Fitting a minibinder to a heme-binding protein

A protein surface that mixes charged and oily side chains poses an awkward chemical problem. Covering the oily parts is favorable, but it also strips water from nearby charges, which then need new partners. Our target, a heme-binding protein from Erysipelotrichales, offers such a surface, built mostly from helices and loops.

The target sequence, which may be one domain of the protein: MVMAGDKMNEELITFSTFNHSDALDFGLRVIEIAKKEKLKPLRIRVSIDGDIVFQYLMDGKTSDLWLNRKENTVLKTKQSSMNVFNNQDFYKNIVDDENYAICGGGYPLIVANEFKGVFCISGLEHYEDHALIVRVLKEMKNR

The starting design, an 85-residue minibinder: GLRRLSDESLADASPAVRRAVERFAGGRRDGFWLSERPRPDGRRYALRNPEDFIDIFIFESLDRRTADVRVWSPDDVREYRITVD

Structure prediction before any mutation:
């Protein structure tokens, strides 16, 4: 039986293996896209098993506050922060809590059907932050 | 849940809260989503603007004359106190 609202909202891109070198590849690819396509500067983070294994703030960006808040949302809900934004009625506990971002740009890392970490991008419109994560994960999935 | 920030959604807001909203959200009201919740020490408001990455948290005092405000912007968090009368 499908429970209302939680899993039906988002089909996640998942991996059978994902190591720290893959996190580096993700981060470098995001930076490459941002430079090539002349996007606004970004903040990028990949966390695995509670460790930040990649973090980069492009020139002009300071502070990891929004990376922390987006990561907190994914850790709490095991959903992308875009999914949380789109389904706020199911997340009343965090909607008025300043420690959580309610916007796109956080995405769960699922490895061998287990939650293992978080991808975060911050710097564009929140739906564009989310879409960029998905774009790069799709590229990585297909290699 | 969250609802759009509007004159209607603020109809019961105190002067202190209204001033906080005008000061920190007044330039882009239609980008903000609002929730409010009563607490034993006063009422809490959360205003979230995911498009501009500005979130505003307002802690209204029990006598409704003071609003403590935390403003999360893209690069920092700042605190303010607004007192009316």
């Amino acid at each position: 039986m499908v429970m209302a609202g939680d899993k039906m909202n988002e089909e996640l891109i998942t991996f059978s293996t994902f190591n720290h070198s893959d996190a580096l590849d993700f981060g470098l690819r995001v930076i490459e896209i941002a430079k090539k396509e002349k996007l606004k500067p970004l903040r990028i983070r990949v966390s695995i098993d509670g460790d930040i294994v990649f973090q980069y703030l492009m020139d002009g960006k300071t502070s990891d506050l929004w990376l922390n808040r987006k990561e907190n949302t994914v850790l709490k809900t095991k959903q992308s922060s875009m999914n949380v934004f789109n389904n706020q009625d199911f997340y009343k506990n965090i909607v008025d809590d300043e420690n959580y971002a309610i916007c796109g740009g956080g995405y769960p890392l699922i490895v061998a059907n287990e939650f293992k970490g978080v991808f975060c991008i911050s710097g564009l419109e929140h739906y564009e932050d989310h879409a960029l994560i998905v774009r790069v994960l799709k590229e990585m999935k297909n290699r | 849940g969250l609802r759009r920030l509007s004159d209607e959604s603020l109809a019961d807001a105190s002067p202190a809260v209204r001033r906080a909203v005008e000061r920190f959200a007044g330039g882009r009201r239609d980008g903000f989503w609002l929730s409010e919740r009563p607490r034993p020490d006063g009422r809490r408001y959360a205003l979230r603007n995911p498009e501009d990455f500005i979130d505003i948290f307002i802690f209204e005092s029990l006598d409704r004359r003071t609003a403590d405000v935390r403003v999360w912007s893209p690069d920092d968090v700042r605190e303010y106190r607004i007192t009316v009368d």

The binder meets the site with several strands and the loops between them. Each step makes a swap or two in the current lead, the best design so far, and is judged against it. All structures and effects here come from a prediction model, and real binding may differ.

We begin with Pro50→His, which is predicted to weaken binding. The proline sits in a binder loop and rests against the target's Phe85, Cys103 and His126. With histidine there, the model cannot place the binder reliably. A compact, nonpolar ring may suit this patch better than a larger, polar one.

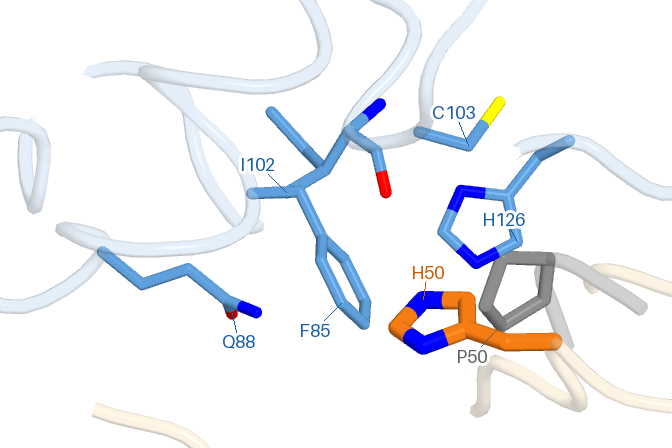
Pro50→His near Phe85, Cys103 and His126, with the old side chain in gray, the new one in orange and target residues in blue. In every panel, a dashed line is a polar contact in that particular model; the text follows the consensus of the predictions, so the two can differ.

Phe57→Asn greatly destabilizes the modelled complex. From the binder's third strand, the phenylalanine lies against the target's Asp96, Asp97 and Glu98, and the variant has no dependable binding mode. Even acidic residues have carbon atoms to pack against, and asparagine probably covers too little of them.

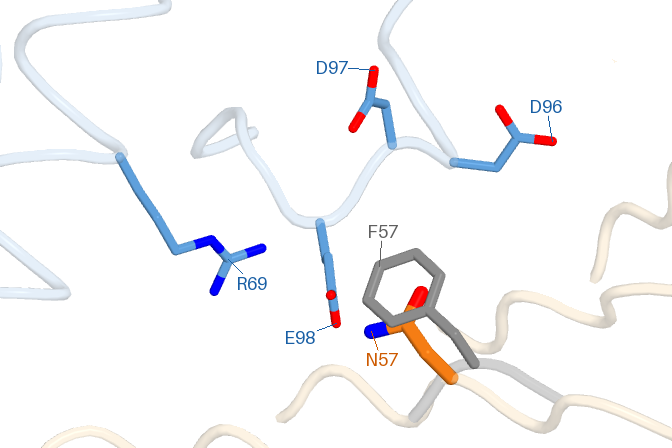
Phe57→Asn beside the target's Asp96, Asp97 and Glu98.

The Pro50→Gln variant behaves as a severely compromised binder in the prediction. No clear arrangement replaces the proline's fit against the target's Phe85, Cys103 and His126. Glutamine is polar and flexible, and like histidine it gives up proline's restraint on the backbone, so loop shape could matter too.

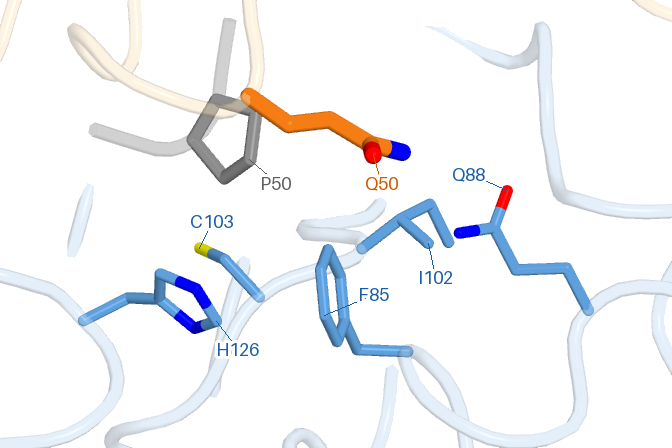
Pro50→Gln with the target's Phe85, Cys103 and His126.

Together, Pro50→Glu and Asp55→Tyr are expected to weaken binding sharply. Besides changing the proline, this step removes a third-strand aspartate that leans on the target's Trp66 and forms a salt bridge, a pairing of opposite charges, with its Arg69. The binder's position becomes uncertain, and we cannot divide the blame between the swaps.

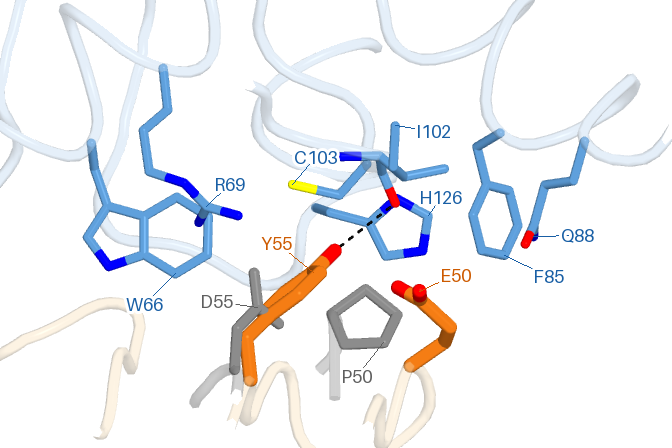
Pro50→Glu and Asp55→Tyr among the target's Trp66, Arg69, Phe85, Cys103 and His126.

Trp72→His makes the predicted complex less stable. On the binder's fourth strand, tryptophan packs against the target's Arg69 and Glu98 and hydrogen bonds to the glutamate. Histidine keeps that bond, still touches Arg69 and even adds a hydrogen bond to it, but no longer packs against Glu98. The broader ring seems to be worth more than the extra polar contact.

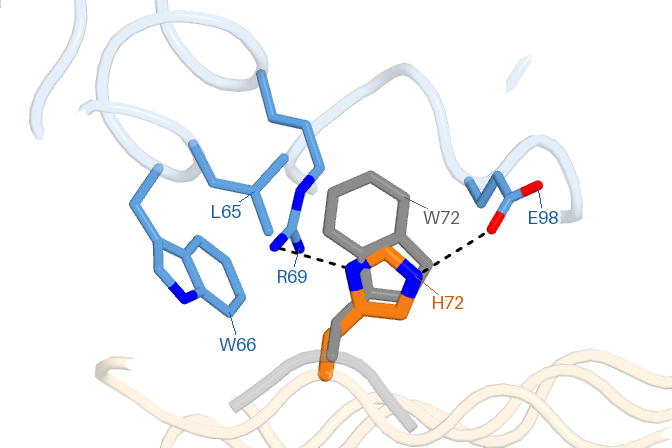
Trp72→His next to the target's Arg69 and Glu98.

With Phe57→Ser, the model gives a much poorer binder and no trustworthy docking. Serine is smaller still than asparagine, and both results suggest that the target's Asp96 to Glu98 loop favors a broad surface lying across it.

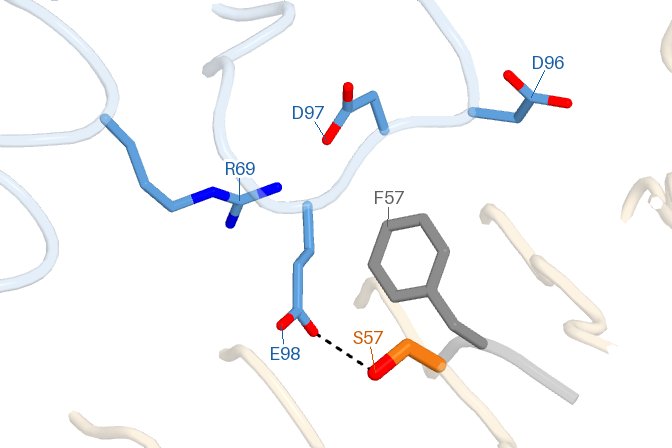
Phe57→Ser by the target's Asp96, Asp97 and Glu98.

Arg48→Asn combined with Pro50→Glu greatly weakens predicted binding. The arginine reaches from the binder's second strand to hydrogen bond with the target's backbone at Ile94, Val95, Asp97 and Tyr100, and packs on Ile102, despite the like charge of the target's Arg69 nearby. The variant finds no convincing fit. Asparagine is probably too short to do the same job, though the proline swap alone might account for the loss.

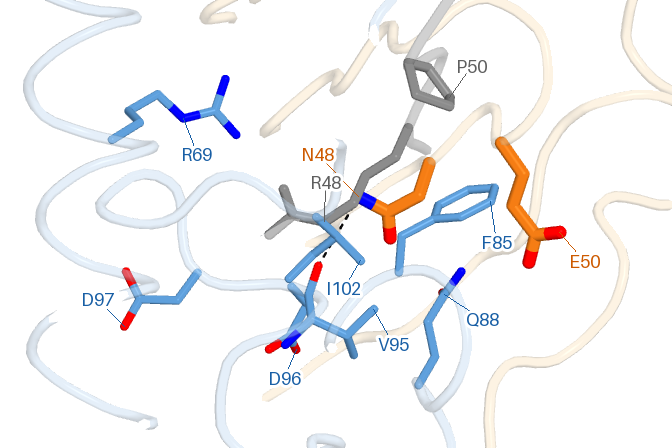
Arg48→Asn and Pro50→Glu near the target's Arg69, Phe85, Val95, Asp97 and Ile102.

Asp55→Phe, on its own, strongly destabilizes the computed complex, leaving the binder's placement unresolved. An aromatic ring might look like a good neighbor for the target's Trp66, but it is much bulkier than aspartate and cannot form the salt bridge with Arg69. Either difference could be responsible.

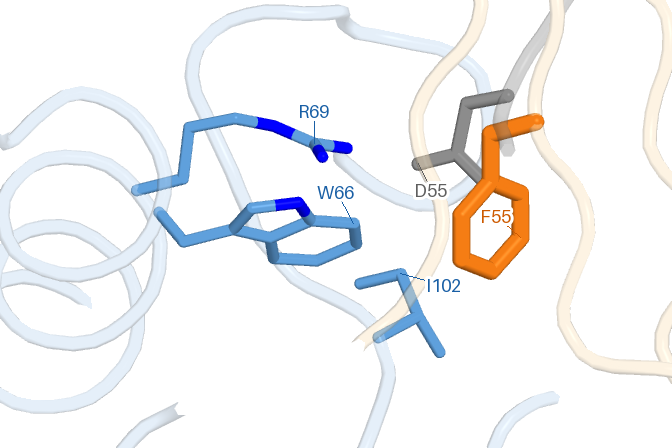
Asp55→Phe beside the target's Trp66 and Arg69.

The Ile54→Val variant comes out as a weaker binder in the model. This third-strand isoleucine only grazes the target's Trp66, and valine makes no lasting contact. Elsewhere, the binder's Pro50 loses its packing on Cys103, its Asp55 loses its packing on Trp66, and its Asp75 drops a hydrogen bond to the target's Thr62. Removing a single carbon may shift how the binder sits.

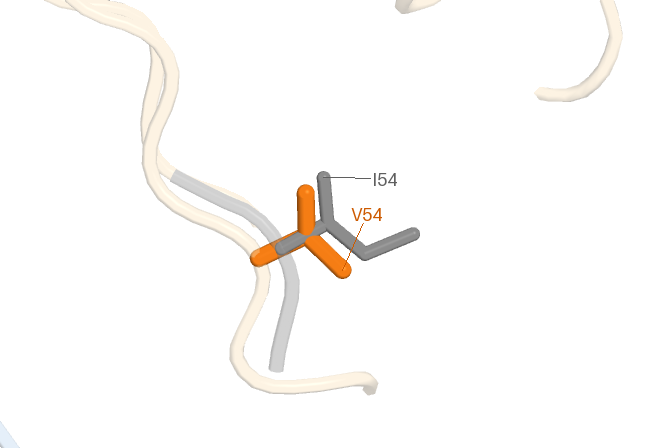
Ile54→Val, with the old binder laid onto the new pose and no target residue close enough to draw.

Trp33→Asp with Arg37→Val is predicted to reduce binding. Both lie on the binder's first strand, where the tryptophan brushes the target's Phe85 and the arginine forms a salt bridge with its Asp96. The model is unsure where this variant docks. Losing the charge pair is a plausible cause, but so is losing the large ring.

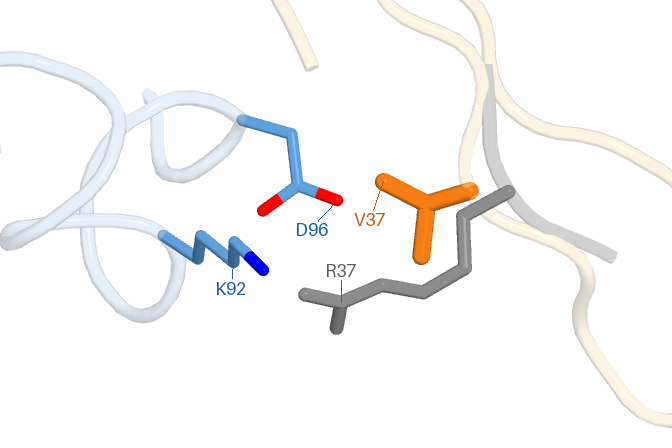
Arg37→Val near the target's Lys92 and Asp96, with the variant laid onto the earlier design's pose.

Phe53→Glu greatly stabilizes the predicted complex and becomes the current lead. The phenylalanine, on the binder's third strand, packed against the target's Trp66, Cys103 and His126. Glutamate keeps the contact with Trp66, forms salt bridges with the target's Arg43 and Lys70, and hydrogen bonds to its Ser122. These gains apparently outweigh both the lost packing and the nearby negative charge of the target's Asp129. A position that looks hydrophobic from its existing contacts can have charged partners within reach.

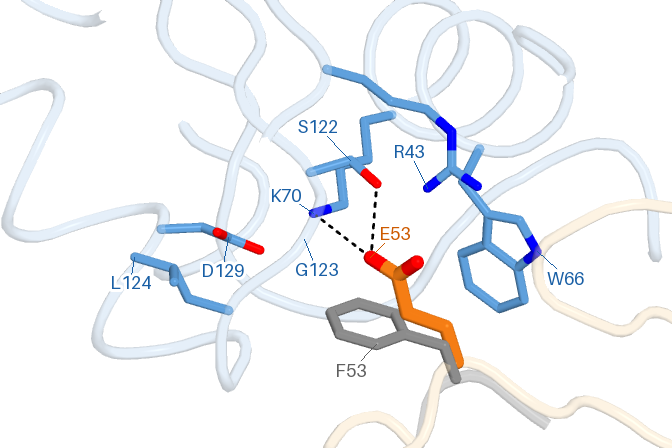
Phe53→Glu among the target's Arg43, Trp66, Lys70, Ser122 and Asp129.

Made on this new lead, Ala46→His behaves as a badly compromised binder in the model. The small second-strand alanine sits against the target's Asp96, and with histidine no reliable complex emerges. There is probably too little room for a ring.

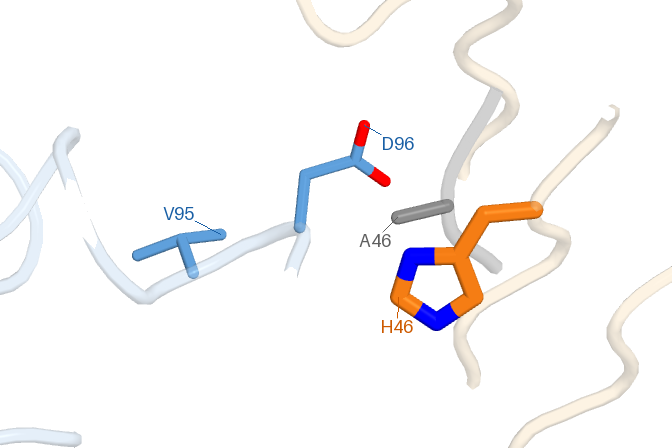
Ala46→His by the target's Val95 and Asp96.

Arg44→Lys together with Glu51→Met improves predicted binding, and both are carried forward. On the binder's second strand, the arginine had no consistent contact, whereas lysine hydrogen bonds to the backbone of the target's Asp96. The binder's loop glutamate sat close to the like-charged Glu125 of the target, and methionine removes that repulsion while packing against Glu125 and Tyr127. Both changes make chemical sense, but neither is tested alone.

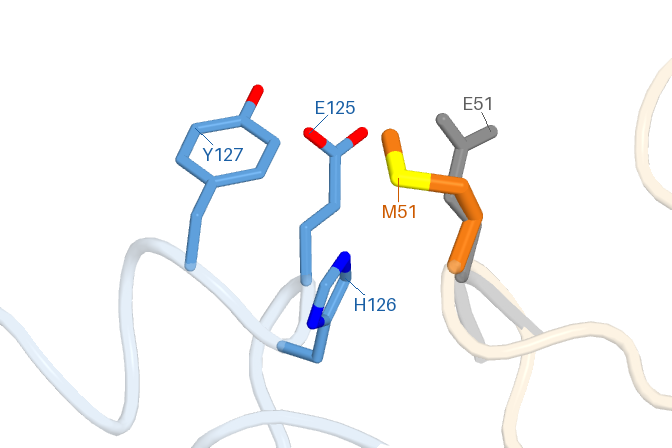
Glu51→Met beside the target's Glu125, His126 and Tyr127.

Asp55→Tyr, this time by itself, leaves the modelled complex far less stable and without a well-defined geometry. As with phenylalanine, a large neutral ring replaces the acid that sat against the target's Trp66 and paired with its Arg69. Tyrosine's hydroxyl appears to be no substitute for that charge.

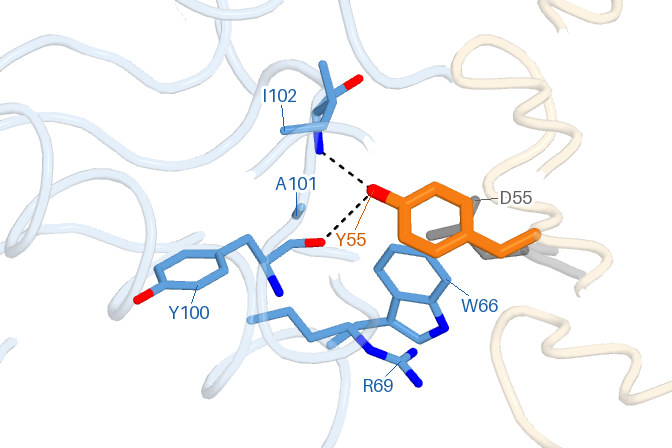
Asp55→Tyr near the target's Trp66, Arg69 and Ile102.

The Gly31→Leu variant is predicted to be an improved binder and takes over as the current lead. Neither residue at this binder loop position makes steady contact with the target, so the contacts do not explain the gain. Leucine might steady the loop, but that is a guess.

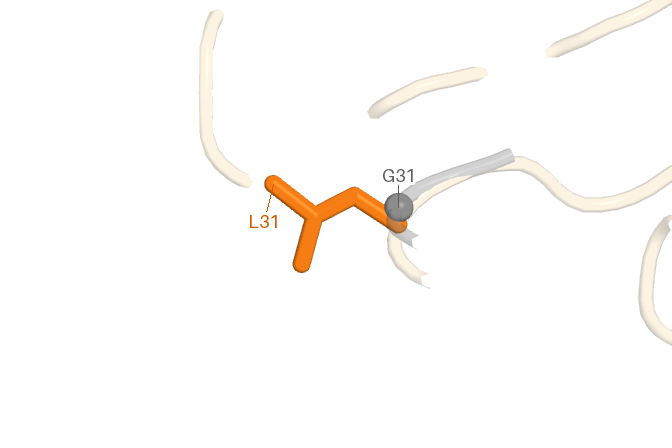
Gly31→Leu, with no target residue close enough to draw.

Asp76→Gln has essentially no effect on predicted binding, and the lead keeps its aspartate. Either side chain in this binder loop just skims the target's Leu65. The binder's neighboring Asp75 loses a backbone hydrogen bond to the target's Ser63, at no evident cost.

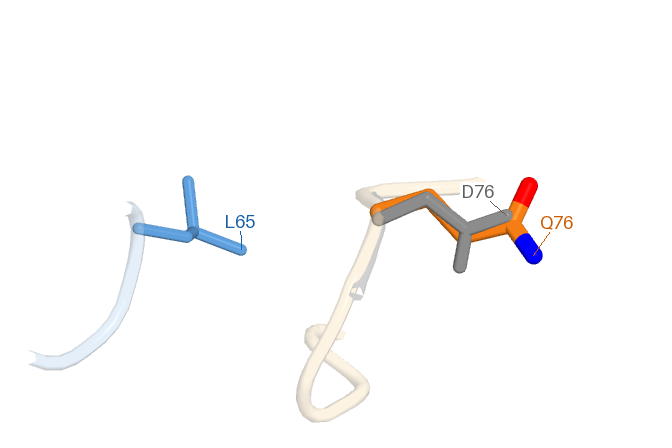
Asp76→Gln next to the target's Leu65.

Pro50→His paired with Met51→His destabilizes the computed complex. The binder's His50 still packs on the target's Phe85 and His126 and adds a hydrogen bond to the backbone of Ile102, but loses Cys103. Its His51 hydrogen bonds to Glu125 and packs against it, but loses Tyr127. Farther off, the binder's Trp33 comes away from Phe85, and its Glu53 loses the target's Lys70 and Ser122. The new hydrogen bonds seem not to repay these losses, though the share of each swap is unclear.

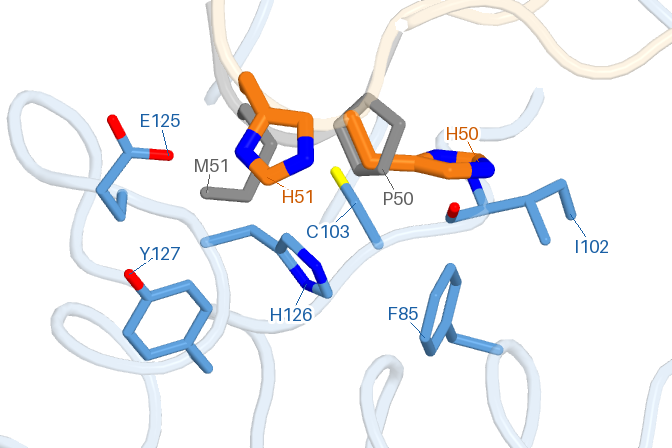
Pro50→His and Met51→His with the target's Phe85, Ile102, Cys103, Glu125, His126 and Tyr127.

The best design overall therefore carries Gly31→Leu, Arg44→Lys, Glu51→Met and Phe53→Glu. It is predicted to bind far better than the starting design, and the model is confident about its interface.

The final sequence: GLRRLSDESLADASPAVRRAVERFAGGRRDLFWLSERPRPDGRKYALRNPMDEIDIFIFESLDRRTADVRVWSPDDVREYRITVD

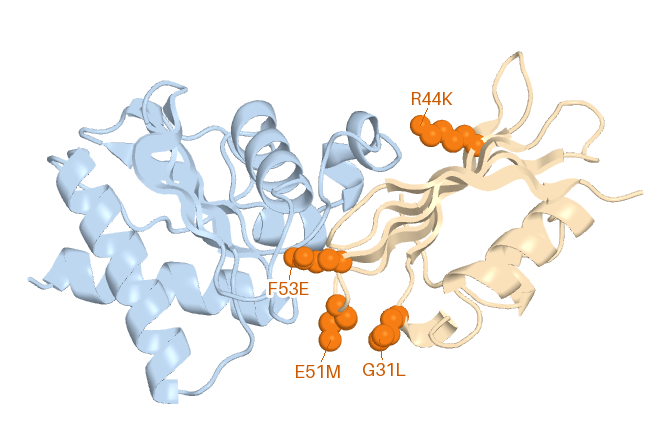
The whole final complex, with the target in pale blue, the binder in pale orange and side chains that differ from the start as orange spheres.

What does this target want? The predictions favor acids facing its basic residues: glutamate at binder position 53 for the target's Arg43 and Lys70, and aspartate at 55 for its Arg69. Along the target's Asp96 to Glu98 loop, they favor broad rings at binder positions 57 and 72 and a small alanine at 46. Proline at 50 suits the patch around the target's Phe85, and isoleucine at 54 seems to support the fit indirectly.

The evidence is less direct for the binder's Trp33, Arg37, Lys44, Arg48 and Met51, which are changed only in pairs, and the benefit of Leu31 is unexplained. The binder's Arg70 and Asp75 make salt bridges but go untested. The predictions argue against polar replacements at binder position 50, small polar residues at 57, aromatic rings at 55, bulk at 46, and trading close packing for an extra hydrogen bond.